# An antibody Fv against poplar plastocyanin B

Target, the plastocyanin-like domain of chloroplastic plastocyanin B from Populus nigra: VDVLLGADDGSLAFVPSEFSVPAGEKIVFKNNAGFPHNVLFDEDAVPSGVDVSKISMSEEDLLNAKGETFEVALSDKGEYTFYCSPHQGAGMVGKVIVN

Starting Fv: VH: EVQLVESGGGLVQPGGSLRLSCAASGFTLKDYGINWVRQAPGKGLEWVGEILTLSKRTTTHYAESVKGRFTISRDDSKNSLYLQMNSLKTEDTAVYYCARDPPNFGFDSFDDNAMPPWGQGTTVTVSS VL: DIVMTQTPLSLSVTPGQPASISCKSSQSVPEGLGRIMFNWVLQKPGQSPQRLIYEASKRDSGVPDRFSGSGSGTDFTLKISRVEAEDVGVYYCMQLAFPPTFGQGTKLEIK

Modelled complex:
């Protein structure tokens, strides 16, 4: 599943912002517009027992160029909330459901 | 009345350290994004960094020019924000302001329009 | 980083006359939640900065209606329809994406 970091119109958003994937399926976050961006998972909004540090970028890490990617596979079933740390105040937040 | 008051400025030698404080009254500091902005003598405004708590996530971000040297922290029990400045350089000489979101840094405009979004500043001079 | 470039850098105006300040960004200023992340800020002599216009065109509370902002994308304008003595100071444009950046400032003086 491919997810854009920043919409084509320049809006600070994940595209799509909400989606489903099978457990273990690769998610590819691709830097598109309005960068820099990153991807972190919210430790209070993931399935029980998930260590967000293993699936998140570091807060200081940024994707600075168009086309740069961050890839992750989620094995635990449930709902995961993720966000772009510098743009979370602008509403850059998303959700993935792992089946 | 909503206020932000900066303090802790002074004269320091290059390589030294200084801690600035920003005390808030009339609102709860942790409910807003708070920024440090500086102004060198005779120069324009430069963003230094921010602290933001959204939901239960607290994040800090820094301008590249200060990253690794400056640290922002918040003491909720004192309704106060701090800027720890280490390894100071002469180019860090400035008046330092703390400033409240939302209108300056990505939050919605709301009931804070009747008050200044910025404190009055505290002066830091880095000189040998 | 998005570079904000103001013109003119200095402006001397006879009271009662209009003034216009341009701000151009090196990249399109983004939107968050449908809001343009662009402000105008005024720093009067000896004072802290204060917000004047937010979301490119919305006046803050208490700001006289002689001030108006416009623009989107890379081109933004602040207009003062009739300059008064209290309007002297330095006007900064700023964008609020990451990292936030300011224009160089436009100093407004009374002629």
């Amino acid at each position: 599943v491919d997810v854009l970091l920043g919409a084509d119109d320049g809006s600070l958003a994940f595209v799509p912002s909400e989606f489903s994937v099978p457990a273990g399926e690769k998610i590819v976050f691709k830097n598109n517009a309005g960068f820099p961006h990153n991807v972190l998972f919210d430790e209070d909004a993931v399935p029980s027992g998930v260590d967000v540090s293993k699936i998140s970028m570091s807060e200081e890490d940024l994707l600075n160029a168009k086309g740069e990617t961050f890839e992750v596979a989620l094995s635990d079933k449930g709902e995961y909330t993720f966000y772009c740390s510098p743009h979370q105040g602008a509403g850059m937040v998303g959700k993935v459901i792992v089946n | 009345e909503v206020q932000l008051v900066e303090s802790g400025g002074g004269l320091v030698q290059p390589g030294g350290s200084l801690r600035l404080s920003c005390a808030a009254s009339g609102f709860t500091l942790k409910d807003y994004g708070i920024n440090w902005v500086r102004q060198a003598p005779g120069k324009g405004l430069e963003w230094v960094g921010e602290i933001l708590t959204l939901s239960k996530r607290t994040t800090t971000h820094y301008a590249e020019s200060v990253k690794g040297r400056f640290t922002i922290s918040r003491d909720d029990s004192k309704n106060s924000l701090y800027l720890q400045m280490n390894s100071l350089k002469t180019e860090d000489t400035a008046v330092y302001y703390c400033a409240r979101d939302p209108p300056n840094f990505g939050f919605d405009s709301f009931d804070d329009n009747a008050m200044p979004p910025w404190g009055q500043g505290t002066t830091v001079t880095v000189s040998s | 980083d998005i570079v904000m470039t103001q013109t003119p850098l200095s402006l001397s105006v006879t009271p009662g006359q209009p003034a216009s300040i341009s701000c151009k960004s090196s990249q399109s200023v983004p939107e968050g939640l449908g809001r343009i992340m662009f402000n105008w800020v005024l720093q009067k002599p000896g004072q802290s900065p204060q917000r004047l216009i937010y979301e490119a065109s919305k006046r803050d509370s208490g700001v006289p209606d002689r001030f108006s902002g416009s623009g989107s994308g890379t081109d933004f304008t602040l207009k003062i329809s009739r300059v008064e003595a209290e309007d002297v100071g330095v006007y900064y444009c700023m964008q609020l994406a990451f990292p936030p950046t300011f224009g160089q400032g436009t100093k407004l003086e009374i002629k």

Numbering runs sequentially along each chain; binder residues carry VH or VL, and unprefixed residues are the target's. All structures and binding outcomes were computed, and none was measured.

The site centred on the stretch from S85 to G91. VH gathered around Q88 and reached the acidic D42, D44 and E59, while VL covered the nonpolar L12, P36, P86 and A90. Each candidate was compared with the incumbent, the best design so far.

## VH P102→R + VL L33→R + VL M37→L

VL L33 lay against A90 and G91, and VL M37 against L12 and A90; VH P102 had no steady partner. The candidate was a weaker predicted hit than the incumbent. VL R33 kept only G91, VL L37 merely grazed the target, and VH R102 found nothing. VH R57 also lost its D42 salt bridge, so the cost may have been spread across both chains.

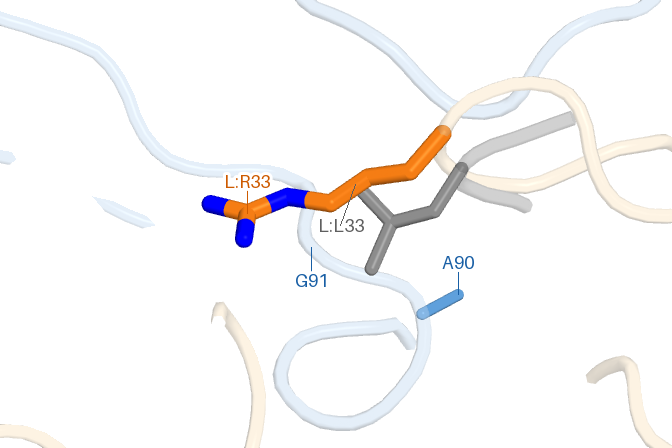
VL L33→R near A90 and G91, with the old side chain gray, the new orange and target residues blue. Throughout, dashed lines are the polar contacts of just the one model drawn; some don't hold up in repeat predictions, and the text doesn't count them.

## VH P103→Y + VL E31→K + VL P100→Y

Neither proline engaged the target, while VL E31 bonded backbone to backbone with L12. With these swaps, binding was expected to stay about the same, and the incumbent stood. VH Y103 brushed G89, VL Y100 stayed free, and VL K31 added a backbone bond to G10 without evident benefit.

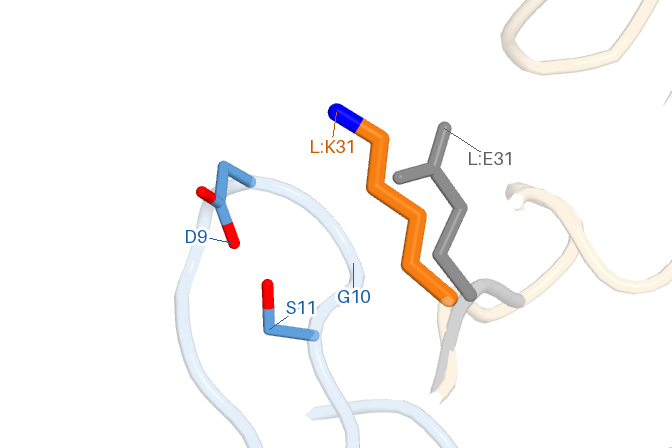
VL E31→K beside D9, G10 and S11.

## VH L52→Q + VH G106→H + VL F98→L

VH L52 touched Q88, VH G106 was free, and VL F98 rested on P36, P86 and H87. Modelled affinity fell sharply. No reliable pose emerged; losing an aromatic face against two prolines was one plausible cause.

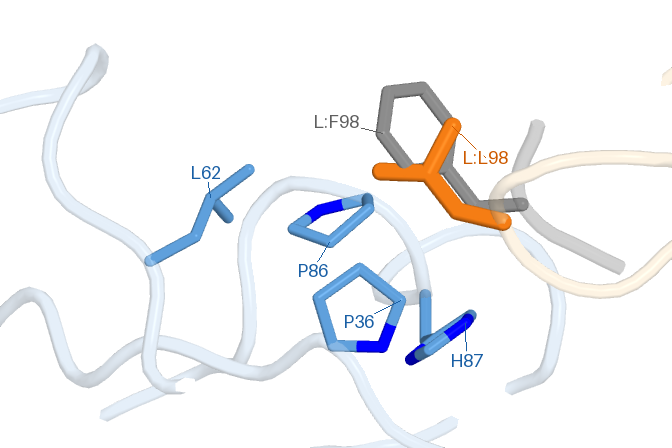
VL F98→L among P36, L62, P86 and H87.

## VH L54→R + VH T58→S + VL L33→F

VH L54 met Q88, VH T58 grazed E59, and VL L33 covered A90 and G91. This was a far weaker predicted hit. VL F33 kept both partners, but the pose shifted, neither new VH residue engaged, and VH R57 lost its D42 salt bridge. Displacement of the VH loop may have been responsible.

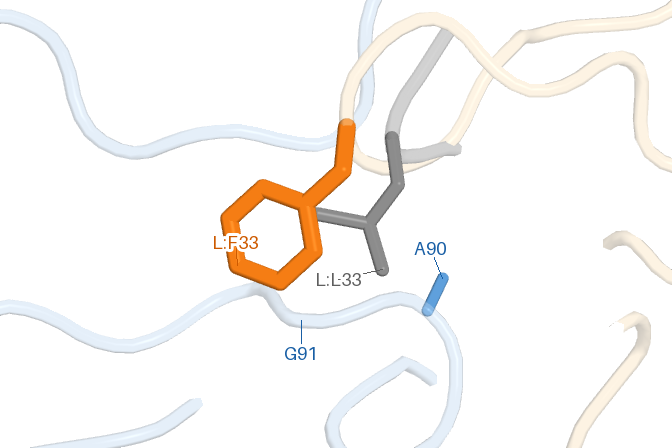
VL L33→F beside A90 and G91.

## VH G106→T + VH S109→D + VL M37→L

Only VL M37 had steady partners, L12 and A90. Binding was predicted to change little, and the swaps were dropped. VH T106 bonded to the Q88 backbone and touched G91, VH D109 stayed free, and VL L37 made only glancing contact. Gain and loss may have cancelled.

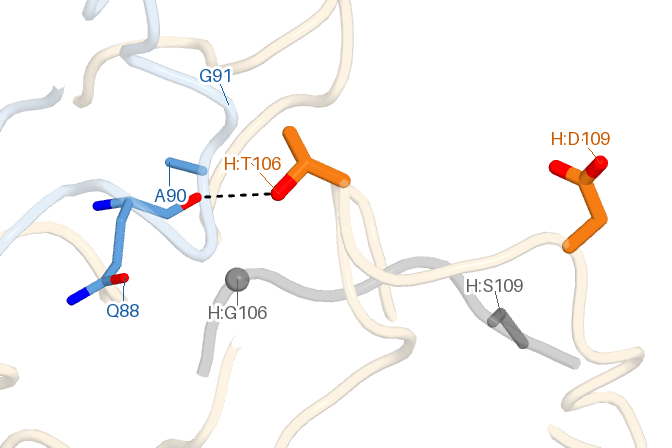
VH G106→T + VH S109→D near Q88, A90 and G91, with the old binder laid onto the new pose.

## VH L52→W + VH D112→F + VL E31→K

VH L52 touched Q88, VL E31 bonded to the L12 backbone, and VH D112 was unengaged. Computed affinity rose, making this candidate the incumbent. VH W52 settled on G89, VL K31 added the G10 backbone bond, and VH F112 remained free. Glycine exposes backbone that a broad ring can cover, which suggested a role for tryptophan, though no swap was isolated.

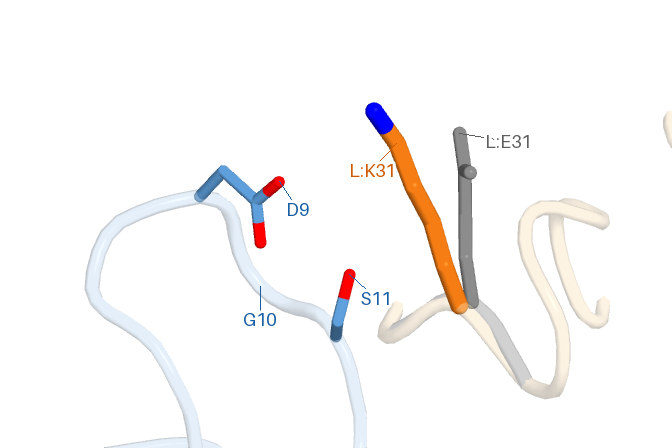
VL E31→K near D9, G10 and S11.

## VH W52→Y + VL I36→T

VH W52 covered G89; VL I36 had no lasting contact. The candidate was a comparable predicted hit, and the incumbent stayed. VH Y52 lay against Q88 and hydrogen-bonded to it and the S85 backbone, while VL T36 was idle. Another large aromatic apparently served through different contacts.

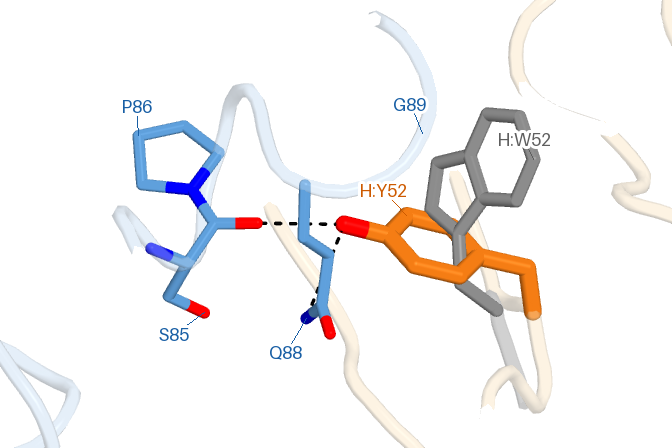
VH W52→Y among S85, P86, Q88 and G89.

## VL L33→G + VL F98→W

VL L33 covered A90 and G91, and VL F98 fitted against P36, P86 and H87. With these swaps, binding was expected to weaken greatly. No dependable pose remained. Either removing the leucine side chain or crowding the proline patch could have explained it.

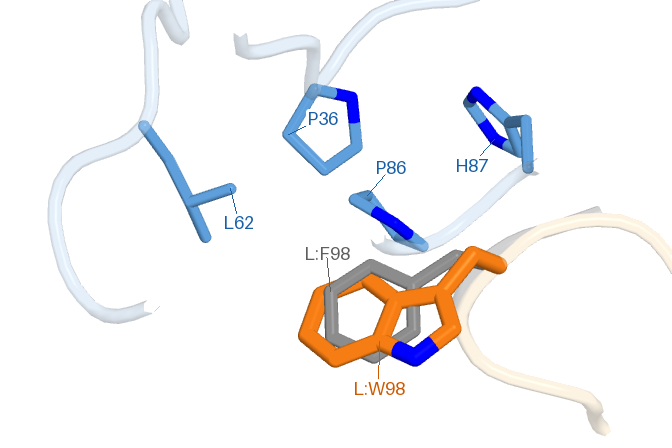
VL F98→W among P36, L62, P86 and H87.

## VH L54→R + VL L33→R

VH L54 touched Q88, and VL L33 touched A90 and G91. Modelled affinity held steady, leaving the incumbent in place. VH R54 formed a salt bridge with D42 and lay along Y83 and Q88; VL R33 kept only G91. VH R57 lost its bonds to D42 and Y83, so one arginine seemingly replaced another.

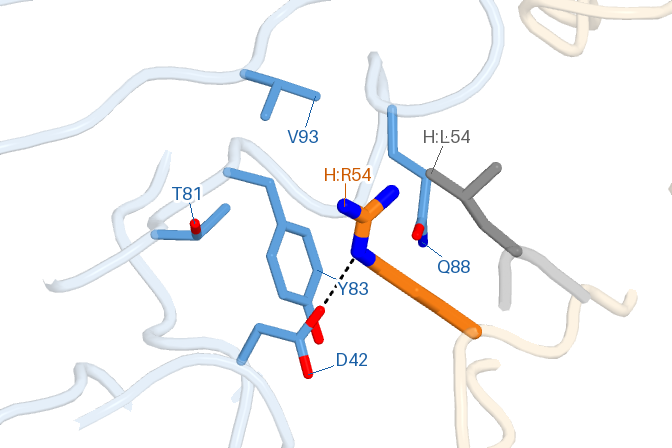
VH L54→R near D42, T81, Y83, Q88 and V93.

## VH L54→R + VH P102→R + VL M37→L

VH L54 met Q88, VL M37 met L12 and A90, and VH P102 was free. The candidate was a stronger predicted hit and became the incumbent. In a shifted pose, VH R54 again took D42 and Y83 from VH R57, VH S55 bonded to D42 and D44, and VL L37 made light contact. VH R102 now hydrogen-bonded to the G89 backbone. Each swap had appeared earlier without a gain, so their value probably depended on context.

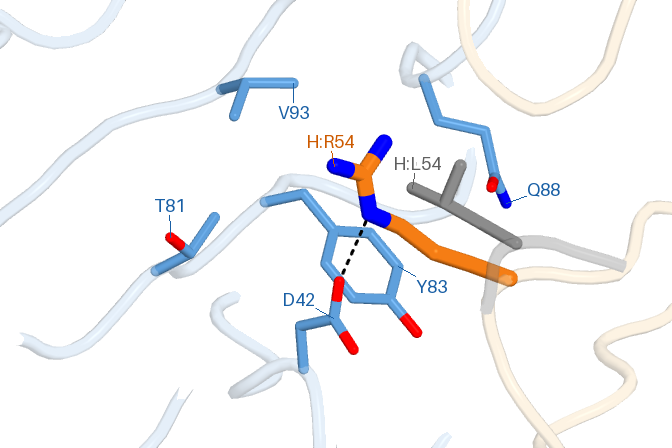
VH L54→R near D42, Y83 and Q88, with the old binder laid onto the new pose.

## VH P103→G + VL L33→R

VH P103 had no partner, and VL L33 now rested only on G91. Binding was predicted to improve slightly, and both swaps were kept. VL R33 added a hydrogen bond to the G91 backbone. VH G103 stayed free, but its flexibility may have helped VH F105 settle on Q88 and G89.

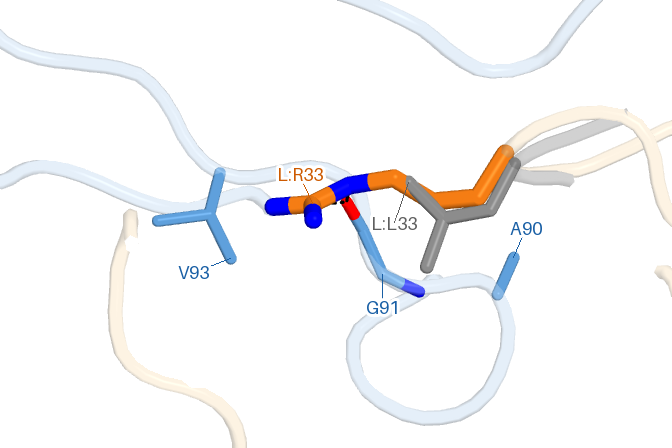
VL L33→R beside A90, G91 and V93.

## VH R57→S + VH T58→K + VH F107→N

VH R57 touched L40 and paired with E59, which VH T58 grazed; VH F107 spanned S17, E18 and V93 to K95. Computed affinity held steady, and the incumbent remained. VH S57 and VH K58 only brushed the target, and VH N107 disengaged. The lost contacts were perhaps dispensable, or offset by new ones to Y83 and E43.

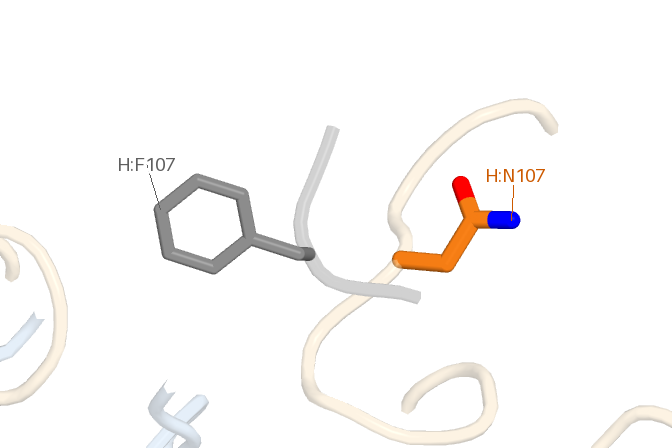
VH F107→N, with the old binder laid onto the new pose and no target residue close enough to draw.

## VH W52→H + VH S55→H + VL L37→I

VH W52 covered Q88 and G89, VH S55 bonded to D44, and VL L37 touched A90. This was a far weaker predicted hit. VH H52 bonded to Q88, VH H55 bonded to D42, and VL I37 grazed L12. However, the pose moved and VH R102 lost its G89 bond, suggesting that the new polar contacts could not replace the grip on G89.

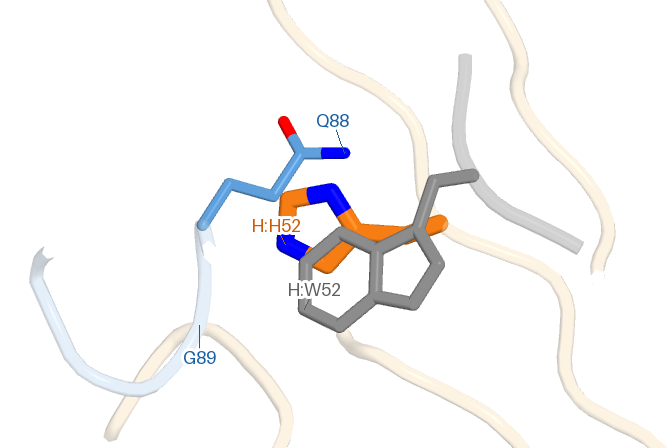
VH W52→H beside Q88 and G89.

## VH R102→Y + VL R33→D + VL L37→M

VH R102 and VL R33 bonded to the backbones of G89 and G91 respectively, and VL L37 touched A90. With these swaps, binding was expected to weaken. VL M37 regained L12, but VH Y102 merely rested on G89 and VL D33 skimmed A90. Losing both backbone bonds probably outweighed the added packing.

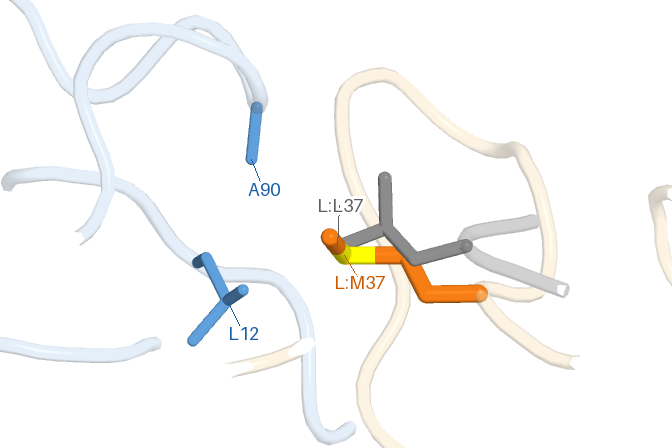
VL L37→M beside L12 and A90.

## VH W52→I + VL G32→D

VH W52 lay over Q88 and G89, while VL G32 skirted L12 and A90. Modelled affinity fell steeply. Without a trustworthy pose, the lost ring and the charge introduced beside a nonpolar patch both remained possible causes.

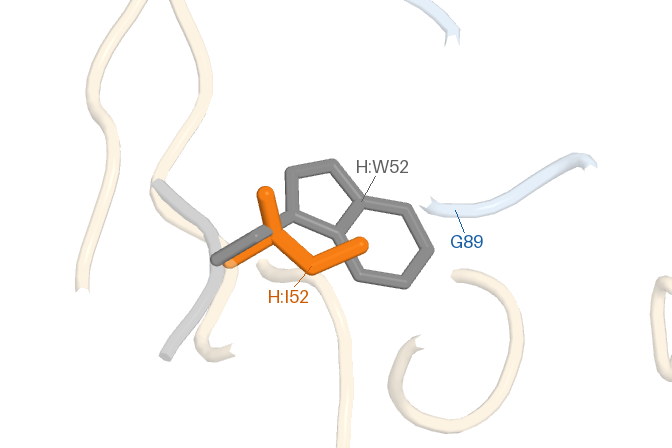
VH W52→I near G89, with the old binder laid onto the new pose.

## VH W52→N + VH T58→S

VH W52 covered Q88 and G89, and VH T58 brushed E59. The candidate was a weaker predicted hit. VH N52 bonded to Q88 and the S85 backbone, VH S58 was free, and VH R54 lost its D42 salt bridge. Tyrosine had made the same bonds without penalty, suggesting that a large ring mattered more.

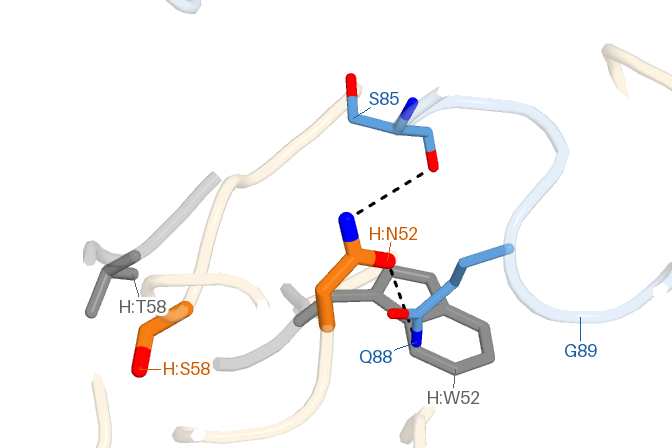
VH W52→N + VH T58→S near S85, Q88 and G89.

## The best design and what the site favored

The incumbent established by VH P103→G + VL L33→R ranked best, with predicted binding far stronger than the start's. It also carried VH L52→W + VH L54→R + VH P102→R + VH D112→F + VL E31→K + VL M37→L.

Its sequence: VH: EVQLVESGGGLVQPGGSLRLSCAASGFTLKDYGINWVRQAPGKGLEWVGEIWTRSKRTTTHYAESVKGRFTISRDDSKNSLYLQMNSLKTEDTAVYYCARDRGNFGFDSFDFNAMPPWGQGTTVTVSS VL: DIVMTQTPLSLSVTPGQPASISCKSSQSVPKGRGRILFNWVLQKPGQSPQRLIYEASKRDSGVPDRFSGSGSGTDFTLKISRVEAEDVGVYYCMQLAFPPTFGQGTKLEIK

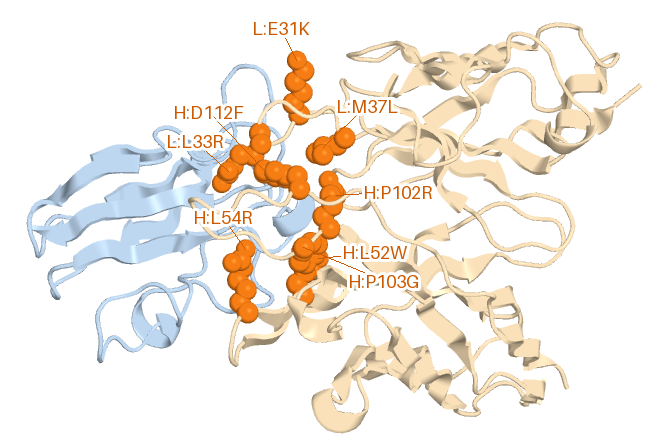
The final complex, with the target pale blue, the binder pale orange and side chains differing from the start as orange spheres.

Because swaps came in groups, preferences at single positions remained inferences. The predictions favored a large aromatic at VH 52 against Q88 and G89, and phenylalanine at VL 98 against P36, P86 and H87. In combination, they favored arginines at VH 54 for D42 and Y83, at VH 102 for the G89 backbone and, more modestly, at VL 33 for the G91 backbone. VH 57 and VH 107 tolerated smaller polar residues despite their contacts.

The predictions disfavored combinations that put a side chain smaller than tyrosine at VH 52, resized VL F98, or placed aspartate at VL 32 or VL 33, beside the nonpolar surface of L12 and A90.